Designing an antibody against a HicB family protein

The binder covers a surface made of strands, their adjoining loops and a helical face, where charged side chains mingle with nonpolar ones. The target is a HicB family protein from an Elusimicrobiota bacterium, possibly just one domain of it, and the binder is an antibody Fv.

Target sequence: MTRSDLALSCVIVRQPKGFTALCLDLDVASEGLSAAKAKRMLQEAVEFYLDSAIENNLPYLRHVPKAQDPRQTSPDSVIEEFVMRVGLAVQARA

Starting heavy and light chains: VH: QVQLQQPGAELVKPGASVKVSCKASGYTFNIVAMYWVKQRPGQGLEWIGRIYPWSDRTNYNQKFKGKATLTVDKSSSTAYMQLSSLTSEDSAVYYCAISTYEYSTAMHYWGQGTSVTVSS VL: DIVMTQSQKFMSTSVGDRVSVTCKASQNILDSLAWYQQKPGQSPKALIYSADDRFSGVPDRFTGSGSGTDFTLTISNVQSEDLAEYFCQQGYSLPLTFGAGTKLELK

Predicted complex (target, then binder):
């Protein structure tokens, strides 16, 4: 099994009762009461999503369309942009 | 180990501009946002803004729009803040700071500060 | 802008005491609160993030608590090196804003 790192584009969006962390390259989201907690939950969700997709040999990239990207649709609510690095187990196909 | 190196002091004349540098080492510069903070003597801290090195995208505190301009030079891992049209109100200590991944907008590592003095 | 109020500018204490520094937000900021320590002539040092999580290397005697609008930094078993100014900072909304600070003085 070959591992590689992905650099994933992410945002934190302020909500009235929490923060949403959104991975723009996978369309995976999580929530928290602080930006740091939302980010921590997102990383767990992303790692679980990627492990599941790879184990089942499914495509995993699912970019959020620009028309739905909070940096375009609600820029005042974006509290942070960040890059998430995740390790990726990749199985070479013969 | 993370280090943010700033010049210790800048003496400048009213109406001039100054460009404060922040040389970063010990982490991957291109994936961590750089924050800038002002502290006047005997006063609290004011957030000036932040810059994302991977995109050059910035966010400014509205109070500092037109006063501060944030840039980066990725090849030298250096962030810059230019202050324009200096007045005595701009005399302060200016910090660069980063918030590493798990701490979000809470600033973990700080430069030692640059004391800007505007002398009329 | 969200105003962060630290109602006490100065607090006096003795080594071994327990002291609490308070911070009040002008609106609900959930858990989005950090605490910093600043000693004379030094840059700020991060202590607490997300209201109650300690930065790596920060002694256990520093404890954050609170949620919503009312937050507290508690220093148990105060040491002489804890003589410093303490600032809160909210991370809920831009612009990021700080409290005016509370100076802890030893008797």
């Amino acid at each position: 099994m070959t591992r590689s790192d992905l650099a994933l584009s992410c945002v934190i969006v302020r909500q009235p009762k929490g923060f949403t962390a959104l991975c723009l390259d996978l369309d995976v989201a999580s929530e928290g009461l602080s930006a740091a907690k939302a980010k921590r939950m997102l990383q767990e969700a992303v790692e679980f999503y990627l492990d599941s997709a790879i184990e089942n040999n499914l495509p995993y990239l699912r970019h959020v369309p620009k028309a739905q990207d909070p940096r375009q649709t609600s820029p005042d609510s974006v509290i942070e942009e960040f890059v998430m690095r995740v390790g990726l187990a990749v199985q070479a196909r013969a | 180990q993370v280090q943010l190196q700033q010049p210790g002091a800048e003496l400048v004349k009213p109406g001039a501009s100054v460009k404060v540098s922040c040389k970063a080492s010990g982490y991957t510069f291109n994936i961590v946002a750089m924050y800038w903070v002002k502290q006047r003597p005997g006063q609290g801290l004011e957030w000036i803004g932040r810059i994302y090195p991977w995109s050059d995208r910035t966010n400014y505190n509205q109070k500092f729009k037109g006063k501060a301009t944030l840039t980066v030079d990725k090849s030298s891992s250096t962030a810059y803040m230019q202050l324009s049209s200096l007045t005595s109100e701009d005399s302060a200590v200016y910090y660069c700071a980063i918030s590493t991944y798990e701490y979000s907008t809470a600033m973990h590592y700080w430069g030692q500060g640059t004391s800007v003095t505007v002398s009329s | 802008d969200i105003v962060m109020t630290q109602s006490q500018k100065f607090m006096s204490t003795s080594v071994g005491d327990r002291v609490s520094v308070t911070c009040k937000a002008s609106q609900n900021i959930l858990d989005s609160l950090a605490w910093y320590q600043q000693k004379p002539g030094q840059s700020p040092k991060a202590l607490i993030y997300s209201a109650d999580d300690r930065f790596s290397g920060v002694p256990d005697r520093f404890t954050g608590s609170g949620s919503g609008t009312d937050f507290t930094l508690t220093i148990s078993n105060v040491q002489s090196e804890d003589l410093a100014e303490y600032f809160c900072q909210q991370g809920y909304s831009l612009p990021l804003t700080f409290g005016a600070g509370t100076k802890l003085e030893l008797k």

Numbering runs sequentially along each chain. Every structure here is a prediction, and each verdict on binding is computed from the modelled interface rather than measured. Each mutant is made from the running best and compared with it.

1. Problem: What does light-chain L30F + Y92A do? Solution: Predicted binding is stronger, and this becomes the running best. In CDR-L1, F30 keeps leucine's contacts with target K17, G18 and F19 and also reaches R14 and L33. In CDR-L3, A92 gives up tyrosine's packing on target R14 and hydrogen bond to the Q15 backbone, but still touches F19 and bonds to R14 through its own backbone. The broad ring and small neighbour may complement each other, though neither is tested alone.

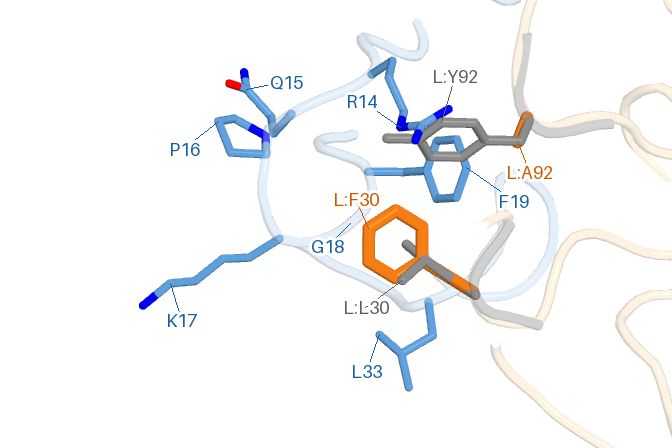
Light-chain L30F + Y92A beside target R14 to F19 and L33, with old side chains gray, new ones orange and target residues blue. Here and below, any dashes link polar atoms that lie close in one sampled model; the text counts only contacts that most of the models share.

2. Problem: How does heavy-chain Y52P + Y101G fare? Solution: Computed binding goes down sharply, so the pair is dropped. In CDR-H2, Y52 lies against target E81 and hydrogen-bonds to its backbone, while proline makes no lasting contact. In CDR-H3, Y101 packs against target K39, Q43, F82 and M84 and bonds to Q43; glycine retains only the backbone bond to K39. Losing so much aromatic surface probably explains the fall.

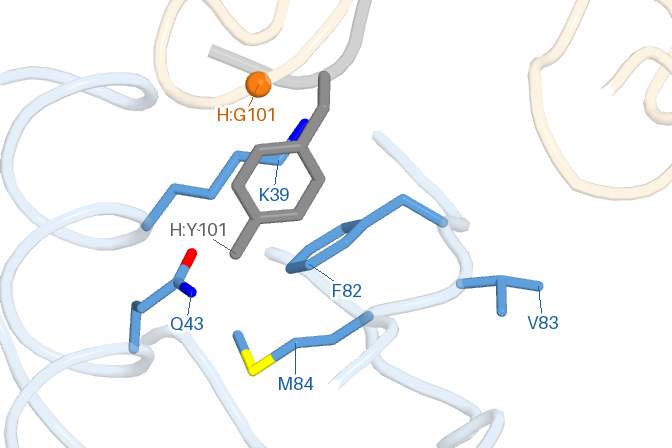
Heavy-chain Y101G with target K39, Q43, F82, V83 and M84.

3. Problem: What follows from light-chain S50L + A92M? Solution: A large predicted loss rules it out. In CDR-L2, leucine trades serine's hydrogen bond to target S34 and contact with K37 for packing on A36. M92 rests against target R14 and F19 but lacks the backbone bond to R14. Heavy-chain S104 also slips off target A35 and A36, suggesting that the added bulk disturbs the wider fit.

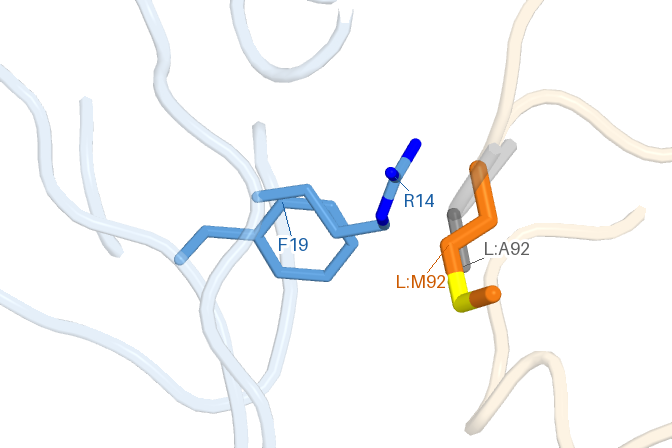
Light-chain A92M with target R14 and F19.

4. Problem: What happens with heavy-chain S104R + light-chain F30Y? Solution: The mutant is far less likely to bind, by the model, and is discarded. It cannot be placed reliably, so its contacts are unknown. In the running best, heavy-chain S104 sits against target A35 and A36 and hydrogen-bonds to E80. Arginine may be too long there, but the hydroxyl added to light-chain F30 could also contribute.

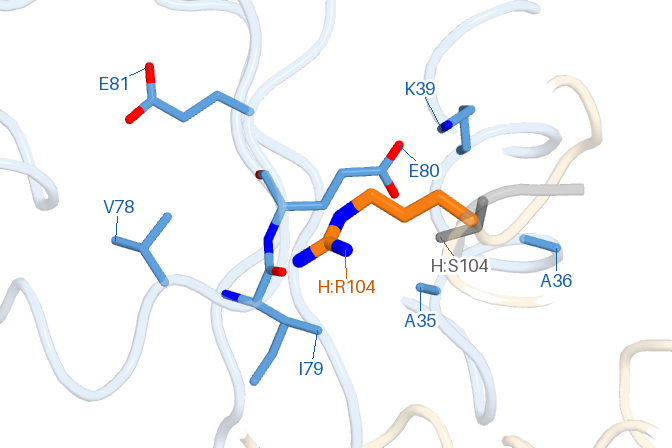
Heavy-chain S104R, overlaid on the earlier design's pose, with target A35, A36, K39 and V78 to E81.

5. Problem: What comes of heavy-chain R50V + light-chain S32G? Solution: It is predicted to bind better and becomes the running best. Heavy-chain V50 loses arginine's hydrogen bond to the target I79 backbone. Light-chain G32 only grazes target L33 and S34, where serine packs on F19 and S34. Meanwhile, heavy-chain R57 gains packing on target R71, and light-chain L94 on I79. Smaller residues may let the surfaces settle together, since their own contacts do not explain the gain.

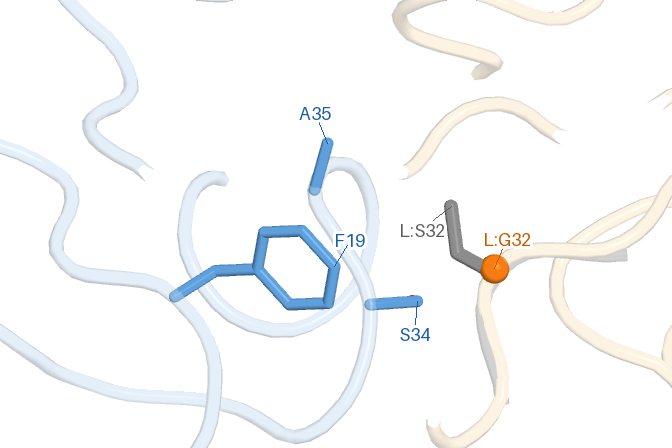
Light-chain S32G with target F19, S34 and A35.

6. Problem: What is the effect of light-chain S50T + A92L? Solution: Predicted binding is much weaker, and neither change is kept. Threonine has a hydroxyl, yet loses the bond to target S34 and merely brushes A36. L92 packs on target R14 and F19 without alanine's backbone bond. Light-chain N28 loses its own backbone bond to R14, and F30 leaves target R14 and G18, which suggests crowding.

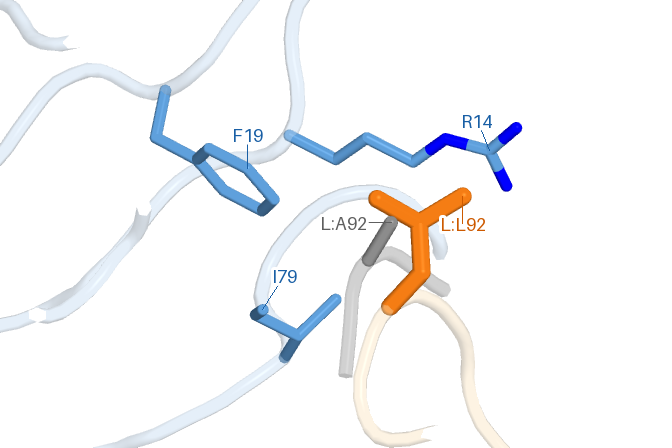
Light-chain A92L with target R14, F19 and I79.

7. Problem: How does heavy-chain Y35I + light-chain S50F compare? Solution: Computed binding goes down, so the running best stands. In CDR-H1, isoleucine loses tyrosine's faint contact with target E80. Light-chain F50 lies on target A36 and cannot make serine's hydrogen bond to S34. That missing bond is a plausible cause, shared with the leucine and threonine mutants.

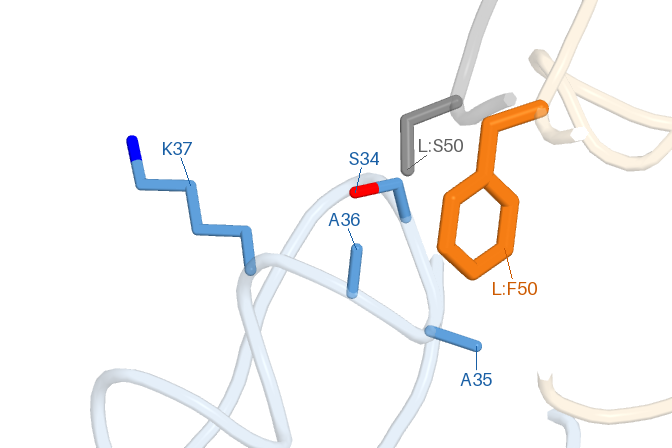
Light-chain S50F with target S34 to K37.

8. Problem: What does heavy-chain Y35W + light-chain D52E do? Solution: Predicted binding is about the same, and the pair is not adopted. Heavy-chain W35 skims target I79 instead of E80, and neither acid at light-chain 52 holds a contact. Both positions appear peripheral.

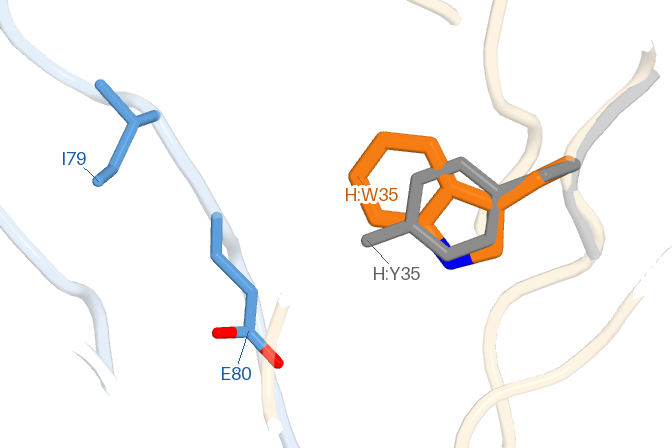
Heavy-chain Y35W with target I79 and E80.

9. Problem: What follows from light-chain D31I + D53E? Solution: A predicted gain makes this the running best. I31 gives up aspartate's salt bridge to target K37, keeps the backbone-to-backbone hydrogen bond with L33, and packs along L33, S34 and K37. In CDR-L2, D53 hardly reaches target K37, whereas E53 forms salt bridges with K37 and R40. Glutamate's extra methylene probably brings the charge within range of this basic patch.

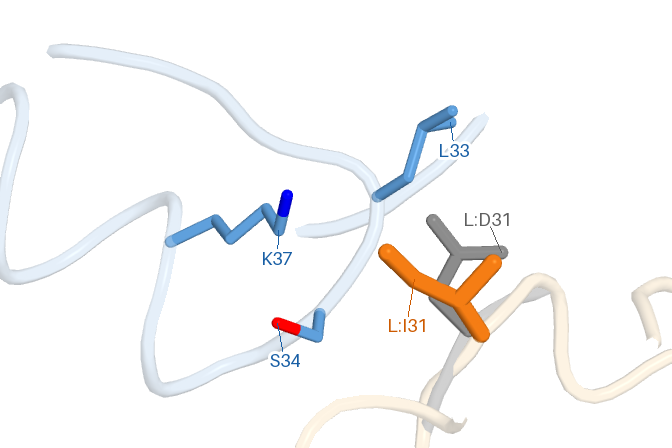
Light-chain D31I with target L33, S34 and K37.

10. Problem: How does heavy-chain R57S + light-chain A92M fare? Solution: It is predicted to bind far worse and is set aside. The model finds no dependable arrangement for the complex. In the running best, heavy-chain R57 forms a salt bridge with target E81, despite lying near the positive R71. Serine cannot supply that bridge, and methionine again enlarges light-chain 92, so either could be responsible.

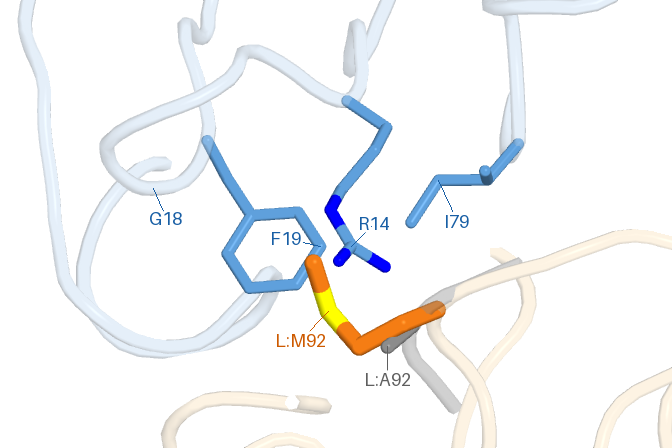
Light-chain A92M, overlaid on the earlier design's pose, with target R14, G18, F19 and I79.

11. Problem: What comes of heavy-chain T105V + light-chain I31D? Solution: Computed binding holds roughly level, leaving the running best in place. Heavy-chain V105 packs on target E80 just as threonine does. Light-chain D31 keeps the backbone bond to target L33 and recovers the K37 salt bridge, while light-chain E53 loses its bridge to K37. The acids seem to trade one partner, which suggests that isoleucine is not essential here.

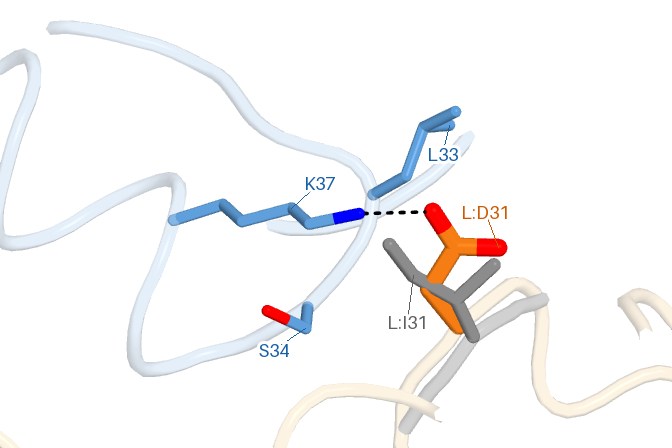
Light-chain I31D with target L33, S34 and K37.

12. Problem: What happens with light-chain I29Y + I31E? Solution: Predicted binding is weaker, and the mutant is dropped. Y29 grazes target R14 instead of F19 and L33. E31 pairs with target K37 but loses the backbone bond to L33. Light-chain N28 also loses its bond to target R14, and F30 its packing on R14 and F19. CDR-L1 has probably shifted, at a cost the salt bridge does not repay.

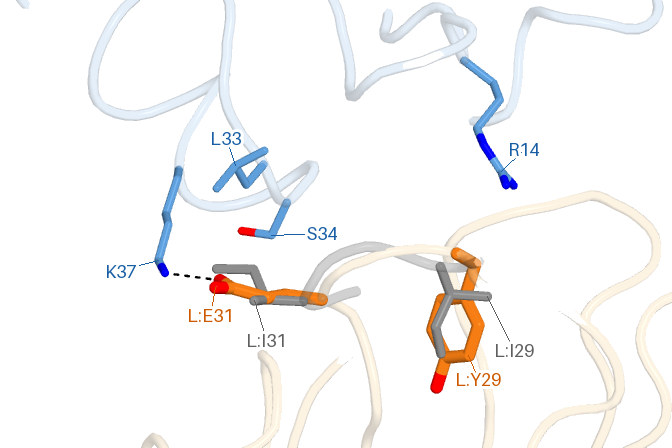
Light-chain I29Y + I31E with target R14, L33, S34 and K37.

13. Problem: What is the effect of heavy-chain Y103S + light-chain F30Y? Solution: The model rates it less likely to bind, so it is not kept. Heavy-chain 103 scarcely meets target A36 with either residue. Light-chain Y30 gains a hydrogen bond to the target P16 backbone but stops packing on R14. That may be a poor exchange, although heavy-chain Y103 could also help shape its own loop.

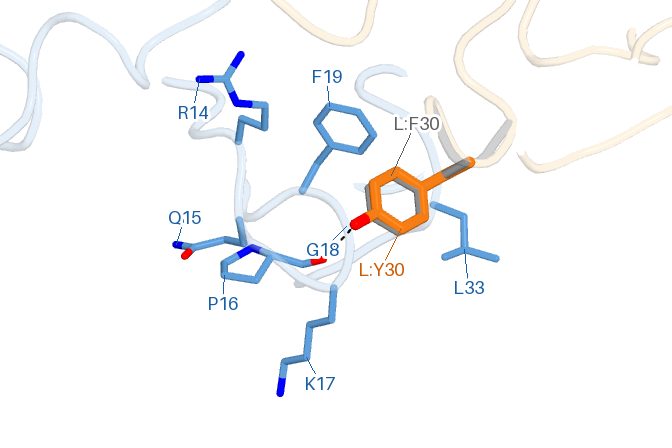
Light-chain F30Y with target R14 to F19 and L33.

14. Problem: How does heavy-chain Y52P + S104A compare? Solution: Computed binding falls steeply, and the running best stays. No trustworthy placement emerges. Proline removes the ring that lies on target E81 and may distort CDR-H2, while alanine lacks the hydroxyl that bonds to target E80. Both changes take away a hold on the same strand, so the blame cannot be divided.

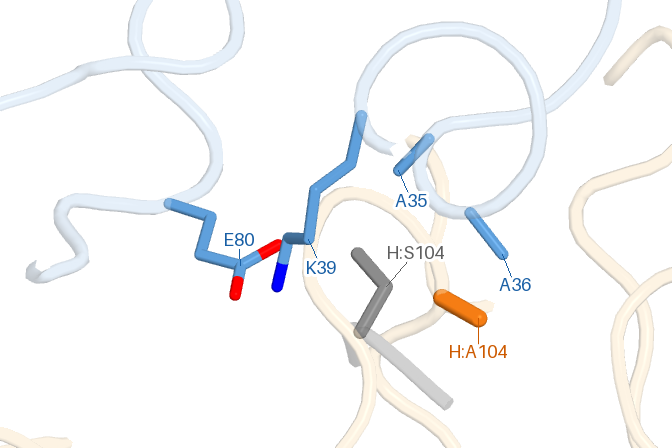
Heavy-chain S104A, overlaid on the earlier design's pose, with target A35, A36, K39 and E80.

15. Problem: What does heavy-chain E102I + S104T do? Solution: The result is a predicted loss, and neither change carries forward. I102 packs on target Q43, where glutamate only brushes A36. T104 makes a backbone bond to target K39 but gives up serine's contacts with A35, A36 and E80. Heavy-chain Y101 loses its packing on K39 and its bond to Q43, suggesting that the branched side chains rearrange CDR-H3.

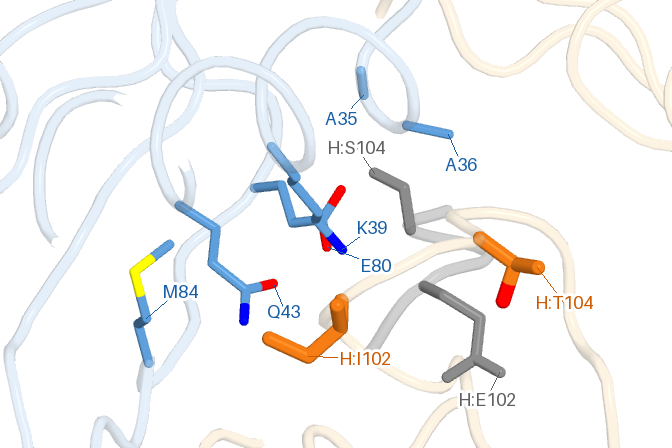
Heavy-chain E102I + S104T with target A35, A36, K39, Q43, E80 and M84.

The overall best is mutant 9, which carries heavy-chain R50V and light-chain L30F + D31I + S32G + D53E + Y92A. It is predicted to bind far better than the start, with a confidently modelled interface.

Final sequences: VH: QVQLQQPGAELVKPGASVKVSCKASGYTFNIVAMYWVKQRPGQGLEWIGVIYPWSDRTNYNQKFKGKATLTVDKSSSTAYMQLSSLTSEDSAVYYCAISTYEYSTAMHYWGQGTSVTVSS VL: DIVMTQSQKFMSTSVGDRVSVTCKASQNIFIGLAWYQQKPGQSPKALIYSADERFSGVPDRFTGSGSGTDFTLTISNVQSEDLAEYFCQQGASLPLTFGAGTKLELK

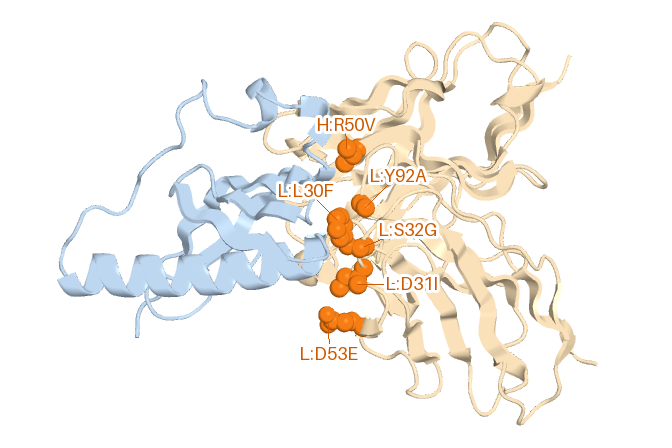
The final complex, with the target pale blue, the binder pale orange and side chains that differ from the start as orange spheres.

What does this target want from a binder? Because changes come in pairs, single-position preferences remain inferences. On the heavy chain, the predictions favor aromatic Y52, W54 and Y101 along the target's E81 to M84 strand, with Y101 also reaching K39 and Q43. They favor a positive R57 opposite target E81 and a small hydroxyl-bearing S104 beside A35, A36 and E80.

On the light chain, they favor phenylalanine at 30 across the target's R14 to F19 stretch, and isoleucine or aspartate at 31 with its backbone bonded to target L33. Serine suits 50, facing target S34, and glutamate suits 53, facing K37 and R40. Small residues appear to fit at light-chain 32 and 92 and heavy-chain 50.

The predictions argue against enlarging light-chain 50 or 92, replacing heavy-chain S104, stripping the heavy-chain tyrosines at 52 and 101, or gaining a new contact at the expense of CDR-L1's backbone bonds.